Antibody Fv designs against a Desulfovibrionaceae DUF493 domain-containing protein

Target sequence: MLTDQALESLRKKLEECHEWPCRYMFKFIVPQEQSHQLCAVLDMMPACERASSSGKYVSITIEEKMSSPDEVVMIYQKASTVPGVLAL

Starting Fv, numbered sequentially along each chain: VH: EVQLQESGTELVKPGASVKISCKASGYTFTSYYMHWVKQRPEQGLEWIGYINPKNGETKYNEKFKVKATLTADQSSSTAYMQLNSLTSEDSAVYFCKRGDYGLNSDKYWGQGTTLTVSS VL: DIELTQSPSSLSASLGGKVTITCKASQDIKNLLGWYQHKPGKGPRLLIHYTNYLQPGIPSRFRGSGSGRDYSFSISNLEGGDIATYYCLQTLSDYTFGGGTKLEIK

Computed backbone of the complex, before any changes:
């Protein structure tokens, strides 16, 4: 879960350290029952899924070509609509 | 270059079934969802569902859950949609569409398959 | 089941003008709303997603706004190439298209 302040800091970092487009790796922690919702909201398939030892959470890694820092920020904003999602 | 090549126009009788194909090339077939969309001139666009071509899992619009069956063949990089118990309501253009985080519109759609159901 | 009510169903406007299309959802869709352009003989093209995020290469004369249940889409400085049918799409739960708006330019 990223705040607006954290998203602005991330946007600035991406602008400083990038050539766009570039491949970006998203990592999310999501309750197991919400993992399909996250993938559907983002319209993205995970590159990697890993369940927690308890099975309550799933770690989801998504790699995709991003056009700009704003697009990366927008993906985080979409993900935040899914209950219990944490961005790493 | 990403390409989605759909099967050609189909003319079928009411009550029959049809299987529409969508052959993918230019990308890793198992890395992206494949969506299907129905288009009728007066009724617009309707989302039918998608398939995960890596593991075969599907999600359907409830309206199409009985009508449509989505499958995928990894060896041929081809997605399929079977439509059952055809009626005139099923006459439409059907598109396959590769999933994308932010979708480039024209590059990730098939050309459309026109299905005509007539007695 | 989330329904989208798109208005109007058709529009006629002049070159260089501006049009606005609205889309009302049956429930709060948390800004998970996109706008598609569809021209005959081509696949639909995503213009905007997440309410107001323009896809790369889409000119800024296309704009989206809204929140909750109420969303709008506008095209300024209309060009002949904008003749198309436009659809809103919600992605919160399943995918639902609006009924479409056919744009004519005279």
């Amino acid at each position: 879960m990223l705040t607006d302040q954290a998203l602005e800091s991330l946007r600035k970092k991406l602008e400083e350290c990038h050539e766009w487009p570039c491949r970006y790796m998203f990592k999310f922690i999501v309750p197991q029952e919400q993992s399909h919702q996250l993938c559907a909201v983002l319209d993205m398939m995970p590159a990697c899924e890993r369940a927690s030892s308890s099975g309550k959470y799933v770690s989801i890694t998504i790699e995709e070509k991003m056009s700009s820092p704003d697009e990366v920020v927008m993906i985080y904003q979409k993900a935040s609509t899914v209950p219990g999602v944490l961005a790493l | 270059e990403v390409q989605l090549q759909e099967s050609g126009t189909e003319l079928v009788k009411p009550g029959a079934s049809v299987k529409i194909s969508c052959k993918a090339s230019g990308y890793t077939f198992t890395s992206y969802y494949m969506h299907w969309v129905k288009q009728r001139p007066e009724q617009g666009l309707e989302w039918i569902g998608y398939i995960n071509p890596k593991n075969g899992e599907t999600k359907y619009n409830e309206k199409f859950k009985v009508k449509a069956t989505l499958t995928a063949d990894q060896s041929s990089s081809t997605a399929y949609m079977q439509l059952n118990s055809l009626t005139s309501e099923d006459s439409a253009v059907y598109f396959c569409k590769r999933g994308d985080y932010g979708l480039n519109s024209d590059k990730y759609w098939g050309q459309g398959t026109t299905l005509t159901v007539s007695s | 089941d989330i329904e989208l009510t798109q208005s109007p169903s058709s529009l006629s406007a002049s070159l260089g003008g501006k049009v606005t299309i609205t889309c009302k959802a049956s429930q709060d869709i948390k800004n998970l709303l996109g706008w598609y352009q569809h021209k005959p003989g081509k696949g639909p093209r995503l213009l905007i997603h997440y309410t107001n995020y323009l896809q790369p290469g889409i000119p800024s004369r296309f704009r989206g706004s809204g929140s909750g249940r109420d969303y709008s889409f506008s095209i300024s400085n209309l060009e002949g190439g904008d003749i198309a049918t436009y659809y809103c799409l919600q992605t919160l739960s399943d995918y639902t298209f609006g009924g479409g708006t056919k744009l004519e330019i005279k």

All structures and binding effects described here were predicted by computation, and none was measured.

1. The double change light-chain Y53K/T91S was inferior by the score to the starting Fv, which remained the reference. In CDR-L2, Y53 had hydrogen-bonded to target S68 and lain against D70, E71 and M74, whereas lysine kept only M74. Position 91 in CDR-L3 only grazed the target with either residue. The pose shifted, costing the contact of heavy-chain Y33 with target D43 and the hydrogen bond from light-chain H49 to target K78. A flexible lysine may cover this patch less well than a flat ring, though neither change was tested alone.

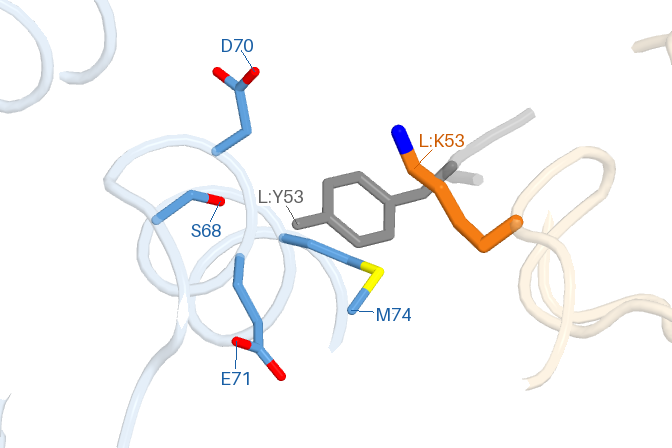
Light-chain Y53K, with the old side chain in gray, the new one in orange and target S68, D70, E71 and M74 in blue. Dashes in these pictures mark polar contacts in a single prediction; some don't hold up in repeat predictions, and the text doesn't count them.

2. Light-chain Y95R gave a superior score and became the reference. This CDR-L3 residue hydrogen-bonded to the backbone of target A40 both as tyrosine and as arginine, so the contacts did not explain the gain. A positive charge might suit the neighborhood of the target's acidic D43, but no salt bridge was evident in this design.

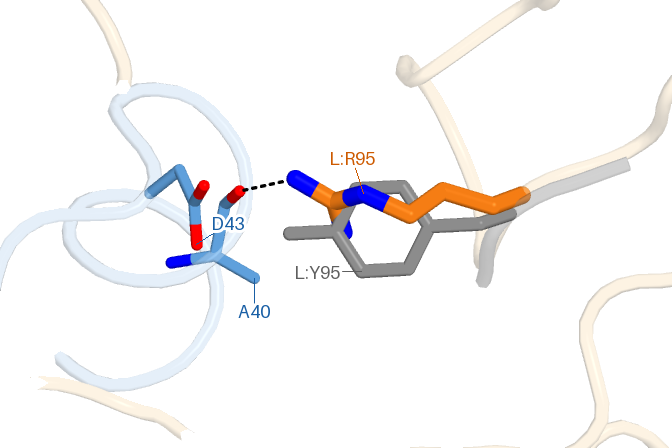
Light-chain Y95R with target A40 and D43.

3. With heavy-chain H35Y and light-chain K30T, the design was inferior by the score, and both changes were dropped. Tyrosine at 35 in CDR-H1 retained the histidine's hydrogen bond to target D43 and also pressed against that residue. In CDR-L1, threonine still touched target T81 but lacked the hydrogen bond that K30 had made to its backbone. The larger ring may have crowded D43, although the pairing left the cause open.

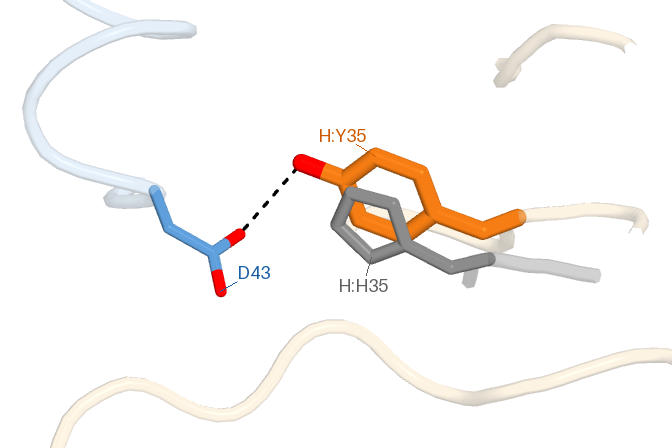
Heavy-chain H35Y with target D43.

4. Heavy-chain D100K proved far inferior by the score and was not kept. In CDR-H3, D100 had hydrogen-bonded through its backbone to target D43, despite the two negative charges lying close together. Lysine gave up that bond and formed a salt bridge with target E64, while heavy-chain Y101 left E64 and picked up target K78. Light-chain R95 gained a salt bridge to target D43, and heavy-chain S31 a backbone hydrogen bond with target M45. These apparently favorable contacts did not account for the drop, and showed that better charge pairing need not make a better design.

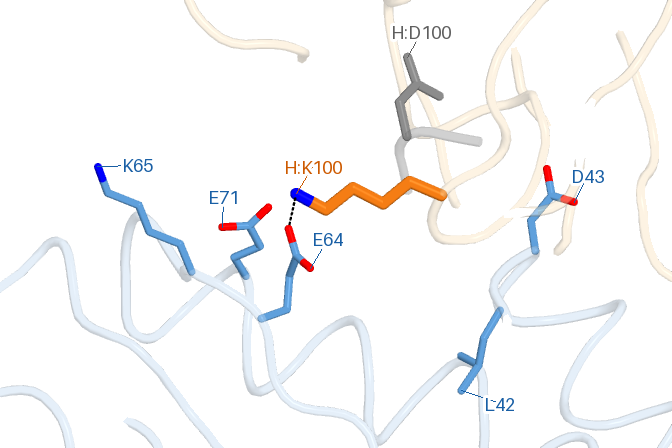
Heavy-chain D100K with target L42, D43, E64, K65 and E71.

5. Heavy-chain Y101A together with light-chain Y50T was far inferior by the score, leaving the reference as it was. Y101 in CDR-H3 had rested on target M44, E64, M66 and I75, of which alanine reached only M44. Y50 in CDR-L2 had covered target M74, Q77 and K78 on one helix, while threonine merely brushed M74. Light-chain K30 also lost target T81, and light-chain Y53 lost M74, although light-chain R95 gained a salt bridge to D43. Less packing was a plausible cause, but this design could not show which ring mattered.

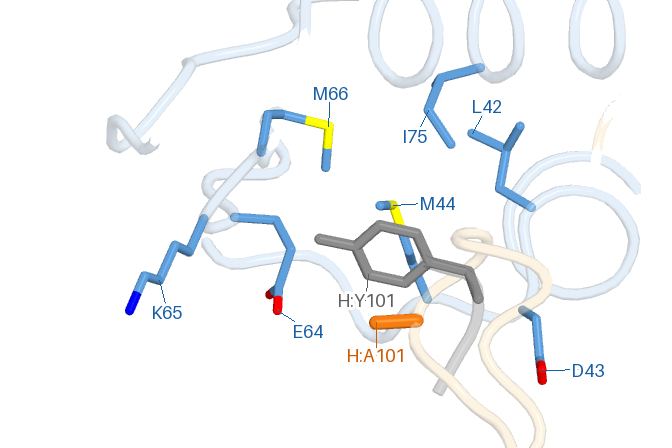
Heavy-chain Y101A with target L42, D43, M44, E64, K65, M66 and I75.

6. Combining heavy-chain P53D with light-chain L92A left the score about level, and the reference stood. Position 53 in CDR-H2 had only a glancing contact with target M45, before and after. Position 92 in CDR-L3 hydrogen-bonded to target Q37 through its own backbone, which alanine did just as leucine had. Neither side chain appeared to contribute much.

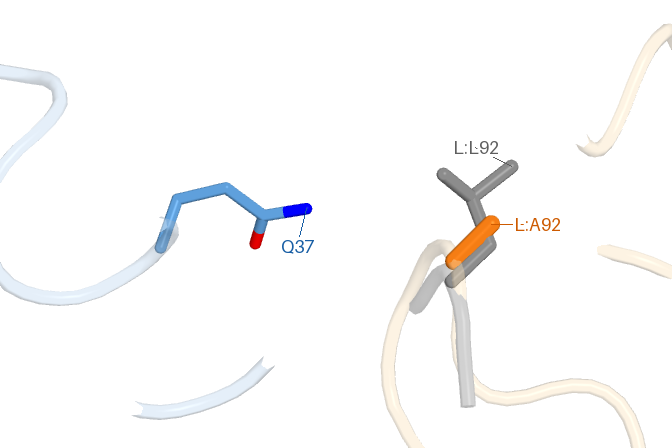
Light-chain L92A with target Q37.

7. Heavy-chain G99R/L103E, both in CDR-H3, was superior by the score and became the new reference, with light-chain Y95R retained. G99 had scarcely reached target D43. Arginine lay along D43 and M44, hydrogen-bonded to the D43 backbone and formed a salt bridge with target E64. Position 103 stayed peripheral, trading a faint contact with target E71 for one with K65. Elsewhere on the heavy chain, H35 settled against D43 and Y101 gained a hydrogen bond to the backbone of target L42, while Y32 lost E64 and D100 lost its bond to D43. A long, positive side chain spanning this acidic patch was the likelier source of the gain, though it was not separated from L103E.

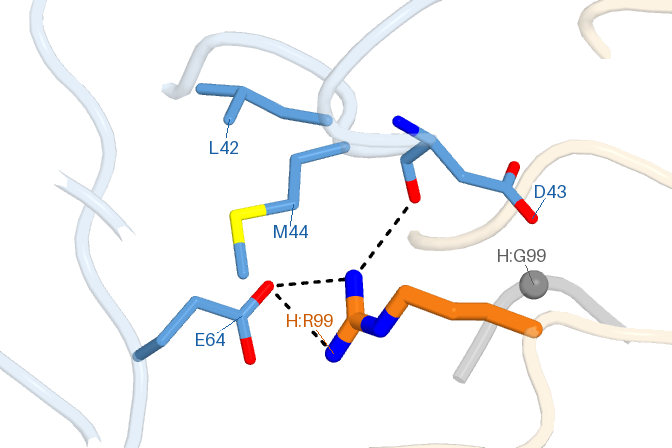
Heavy-chain G99R with target L42, D43, M44 and E64.

8. The score was essentially unchanged by heavy-chain P53V/G102R, which was not carried forward. Valine lost the proline's faint contact with target M45. In CDR-H3, G102 had just skimmed target E71, and arginine put a positive charge near that of target K65. Heavy-chain Y101 lost its hydrogen bond to target L42 and its packing against M44 and I75. The level outcome suggested that these Y101 contacts counted for less than their appearance implied.

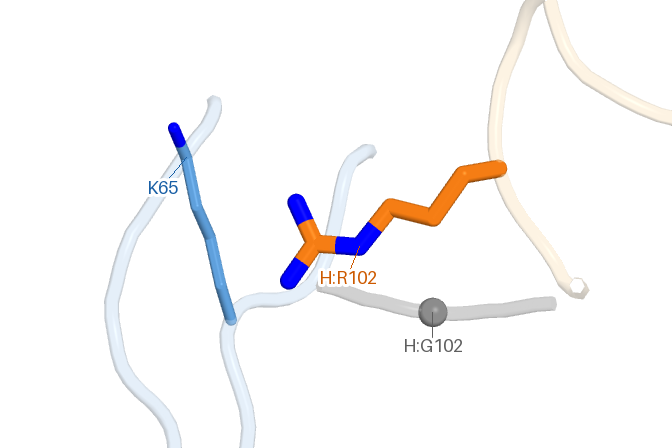
Heavy-chain G102R with target K65, the old binder overlaid on the new pose.

9. Heavy-chain N52Y/Y101F came out far inferior by the score and was discarded. Position 52 in CDR-H2 touched target M45 with either residue. Phenylalanine at 101 stayed against target M44 and I75 but lacked the hydrogen bond to the L42 backbone. Neighboring heavy-chain contacts also went: Y33 with target M44, H35 packing with D43, and the R99 bond to the D43 backbone. Since design 8 had lost the L42 bond without penalty, the added bulk at 52 may have unsettled this target loop, but that change was not isolated.

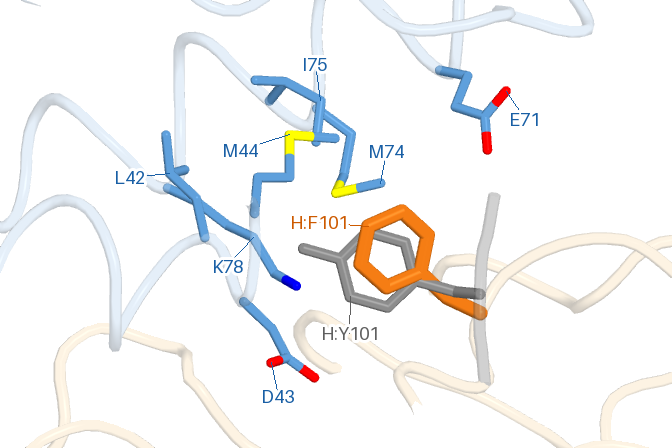
Heavy-chain Y101F with target L42, D43, M44, E71, M74, I75 and K78.

10. Pairing heavy-chain R99V with light-chain Y50R produced a far inferior score, so the reference was retained. Valine still touched target D43 but had neither the reach nor the charge for the arginine's other contacts, including the E64 salt bridge. Arginine at 50 kept target M74 and formed a salt bridge with D70, but gave up Q77 and K78. The pose shifted, bringing heavy-chain Y33 and Y50 onto target A40 and heavy-chain E57 to target H36, while contacts with target L42, D43 and M44 were lost. Either change could have caused the decline.

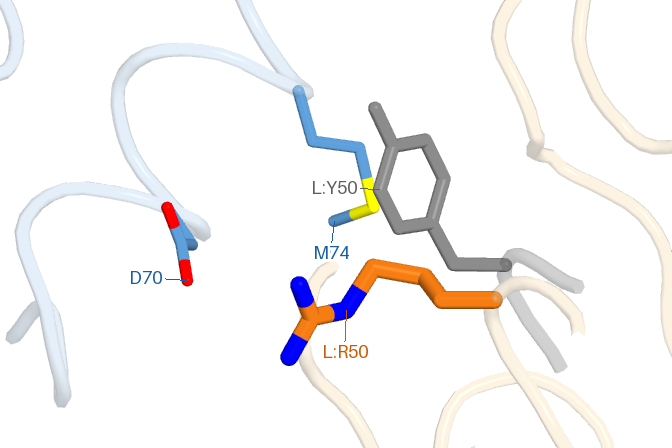
Light-chain Y50R with target D70 and M74, the old binder overlaid on the new pose.

11. Light-chain L32V was about equal to the reference by the score and was not adopted. This CDR-L1 leucine had touched target V41, K78 and T81, and the shorter valine reached only T81. Light-chain H49, in the framework, gained packing against K78, which may have offset the loss.

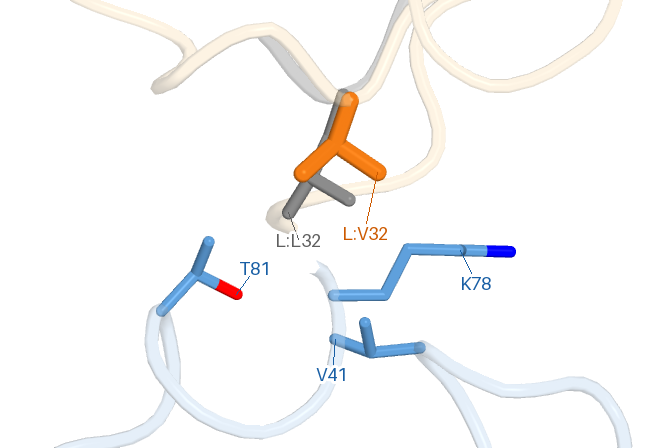
Light-chain L32V with target V41, K78 and T81.

12. On its own, light-chain Y50S was far inferior by the score and was set aside. Serine kept target M74 but lost Q77 and K78, and heavy-chain Y101 also came away from target L42, M44 and I75. A broad aromatic ring can cover methionine and the aliphatic stems of glutamine and lysine at once, which a small polar residue cannot. That reading also fitted threonine and arginine in designs 5 and 10, both of which lost Q77 and K78.

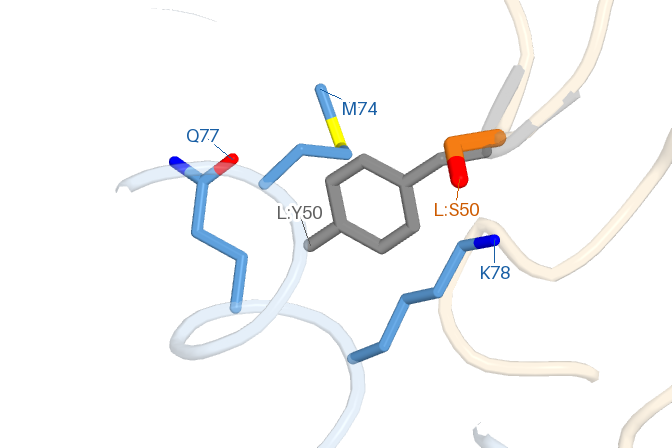
Light-chain Y50S with target M74, Q77 and K78.

13. Heavy-chain G102L with light-chain Y53I roughly tied by the score, and the reference did not change. Isoleucine kept target M74 but lost D70 and E71, while leucine at 102 moved onto E71 and M74. Heavy-chain R99 lost its bond to the target D43 backbone, and heavy-chain Y101 lost M44. The leucine may have replaced some of the tyrosine's coverage, which would fit the contrast with design 1, where nothing took its place.

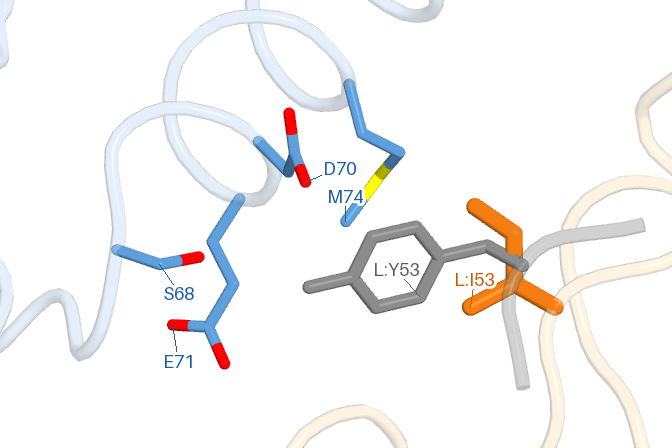
Light-chain Y53I with target S68, D70, E71 and M74.

14. Heavy-chain Y101T made no clear difference to the score and was not kept. Tyrosine had hydrogen-bonded to the target L42 backbone and lain against M44 and I75, whereas threonine made no consistent contact. The ring thus appeared dispensable, at least with heavy-chain R99 present. This pointed toward, without proving, light-chain Y50T in design 5 and heavy-chain N52Y in design 9 as the costly changes.

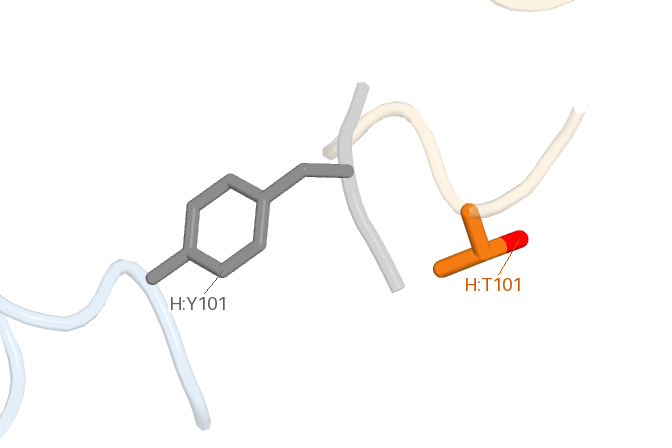
Heavy-chain Y101T, with the old binder overlaid on the new pose and no target residue near enough to draw.

15. Light-chain K30Q scored on a par with the reference, which stayed in place. Glutamine still touched target T81 but lost the lysine's hydrogen bond to its backbone. That bond therefore seemed to matter little, making heavy-chain H35Y the more probable liability in design 3.

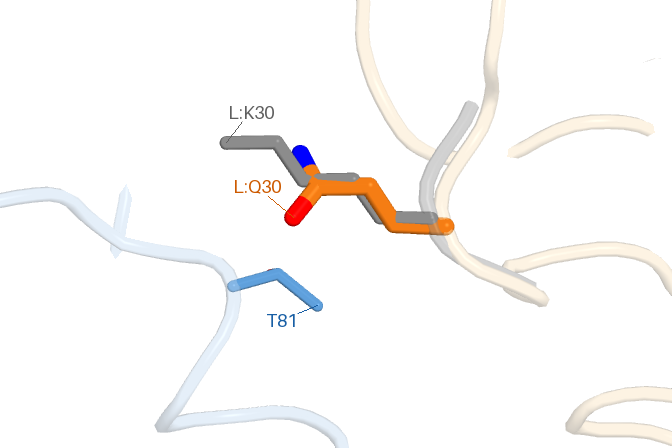
Light-chain K30Q with target T81.

The best overall was design 7, carrying heavy-chain G99R/L103E and light-chain Y95R. It was far superior by the score to the starting Fv, and its interface was predicted with confidence.

Final sequence: VH: EVQLQESGTELVKPGASVKISCKASGYTFTSYYMHWVKQRPEQGLEWIGYINPKNGETKYNEKFKVKATLTADQSSSTAYMQLNSLTSEDSAVYFCKRRDYGENSDKYWGQGTTLTVSS VL: DIELTQSPSSLSASLGGKVTITCKASQDIKNLLGWYQHKPGKGPRLLIHYTNYLQPGIPSRFRGSGSGRDYSFSISNLEGGDIATYYCLQTLSDRTFGGGTKLEIK

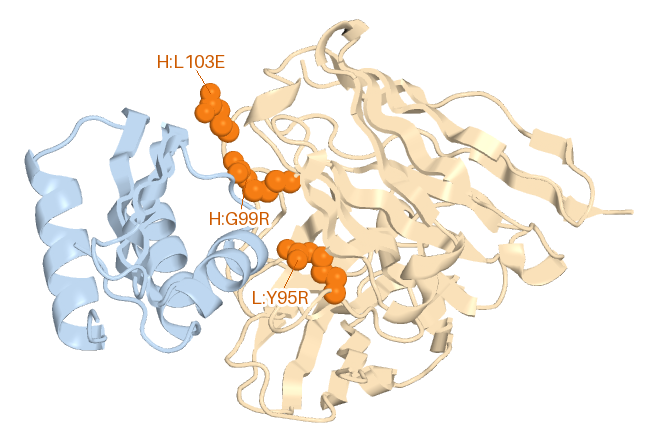
The whole final complex, with the target in pale blue, the binder in pale orange and side chains that differ from the start as orange spheres.

The predictions favored a binder that held two patches of the target. On the helix bearing M74, Q77 and K78, they favored a broad aromatic side chain at light-chain 50, the best-supported requirement, with light-chain Y53 covering the neighboring D70 and E71. Around target D43, M44 and E64, they favored a long, positive arginine at heavy-chain 99, introduced alongside L103E and flanked by heavy-chain Y33, H35 and N52. Arginine was also preferred to tyrosine at light-chain 95, beside target A40.

Light-chain 30, 32 and 92 and heavy-chain 53, 101 and 102 each tolerated at least one substitution. The predictions disfavored small residues at light-chain 50 and lysine at heavy-chain 100. Less certainly, because the changes came in pairs, they disfavored bulky rings at heavy-chain 35 and 52, valine at heavy-chain 99, and positive residues in place of light-chain Y50 or Y53. A new salt bridge alone was no guarantee of stronger predicted binding.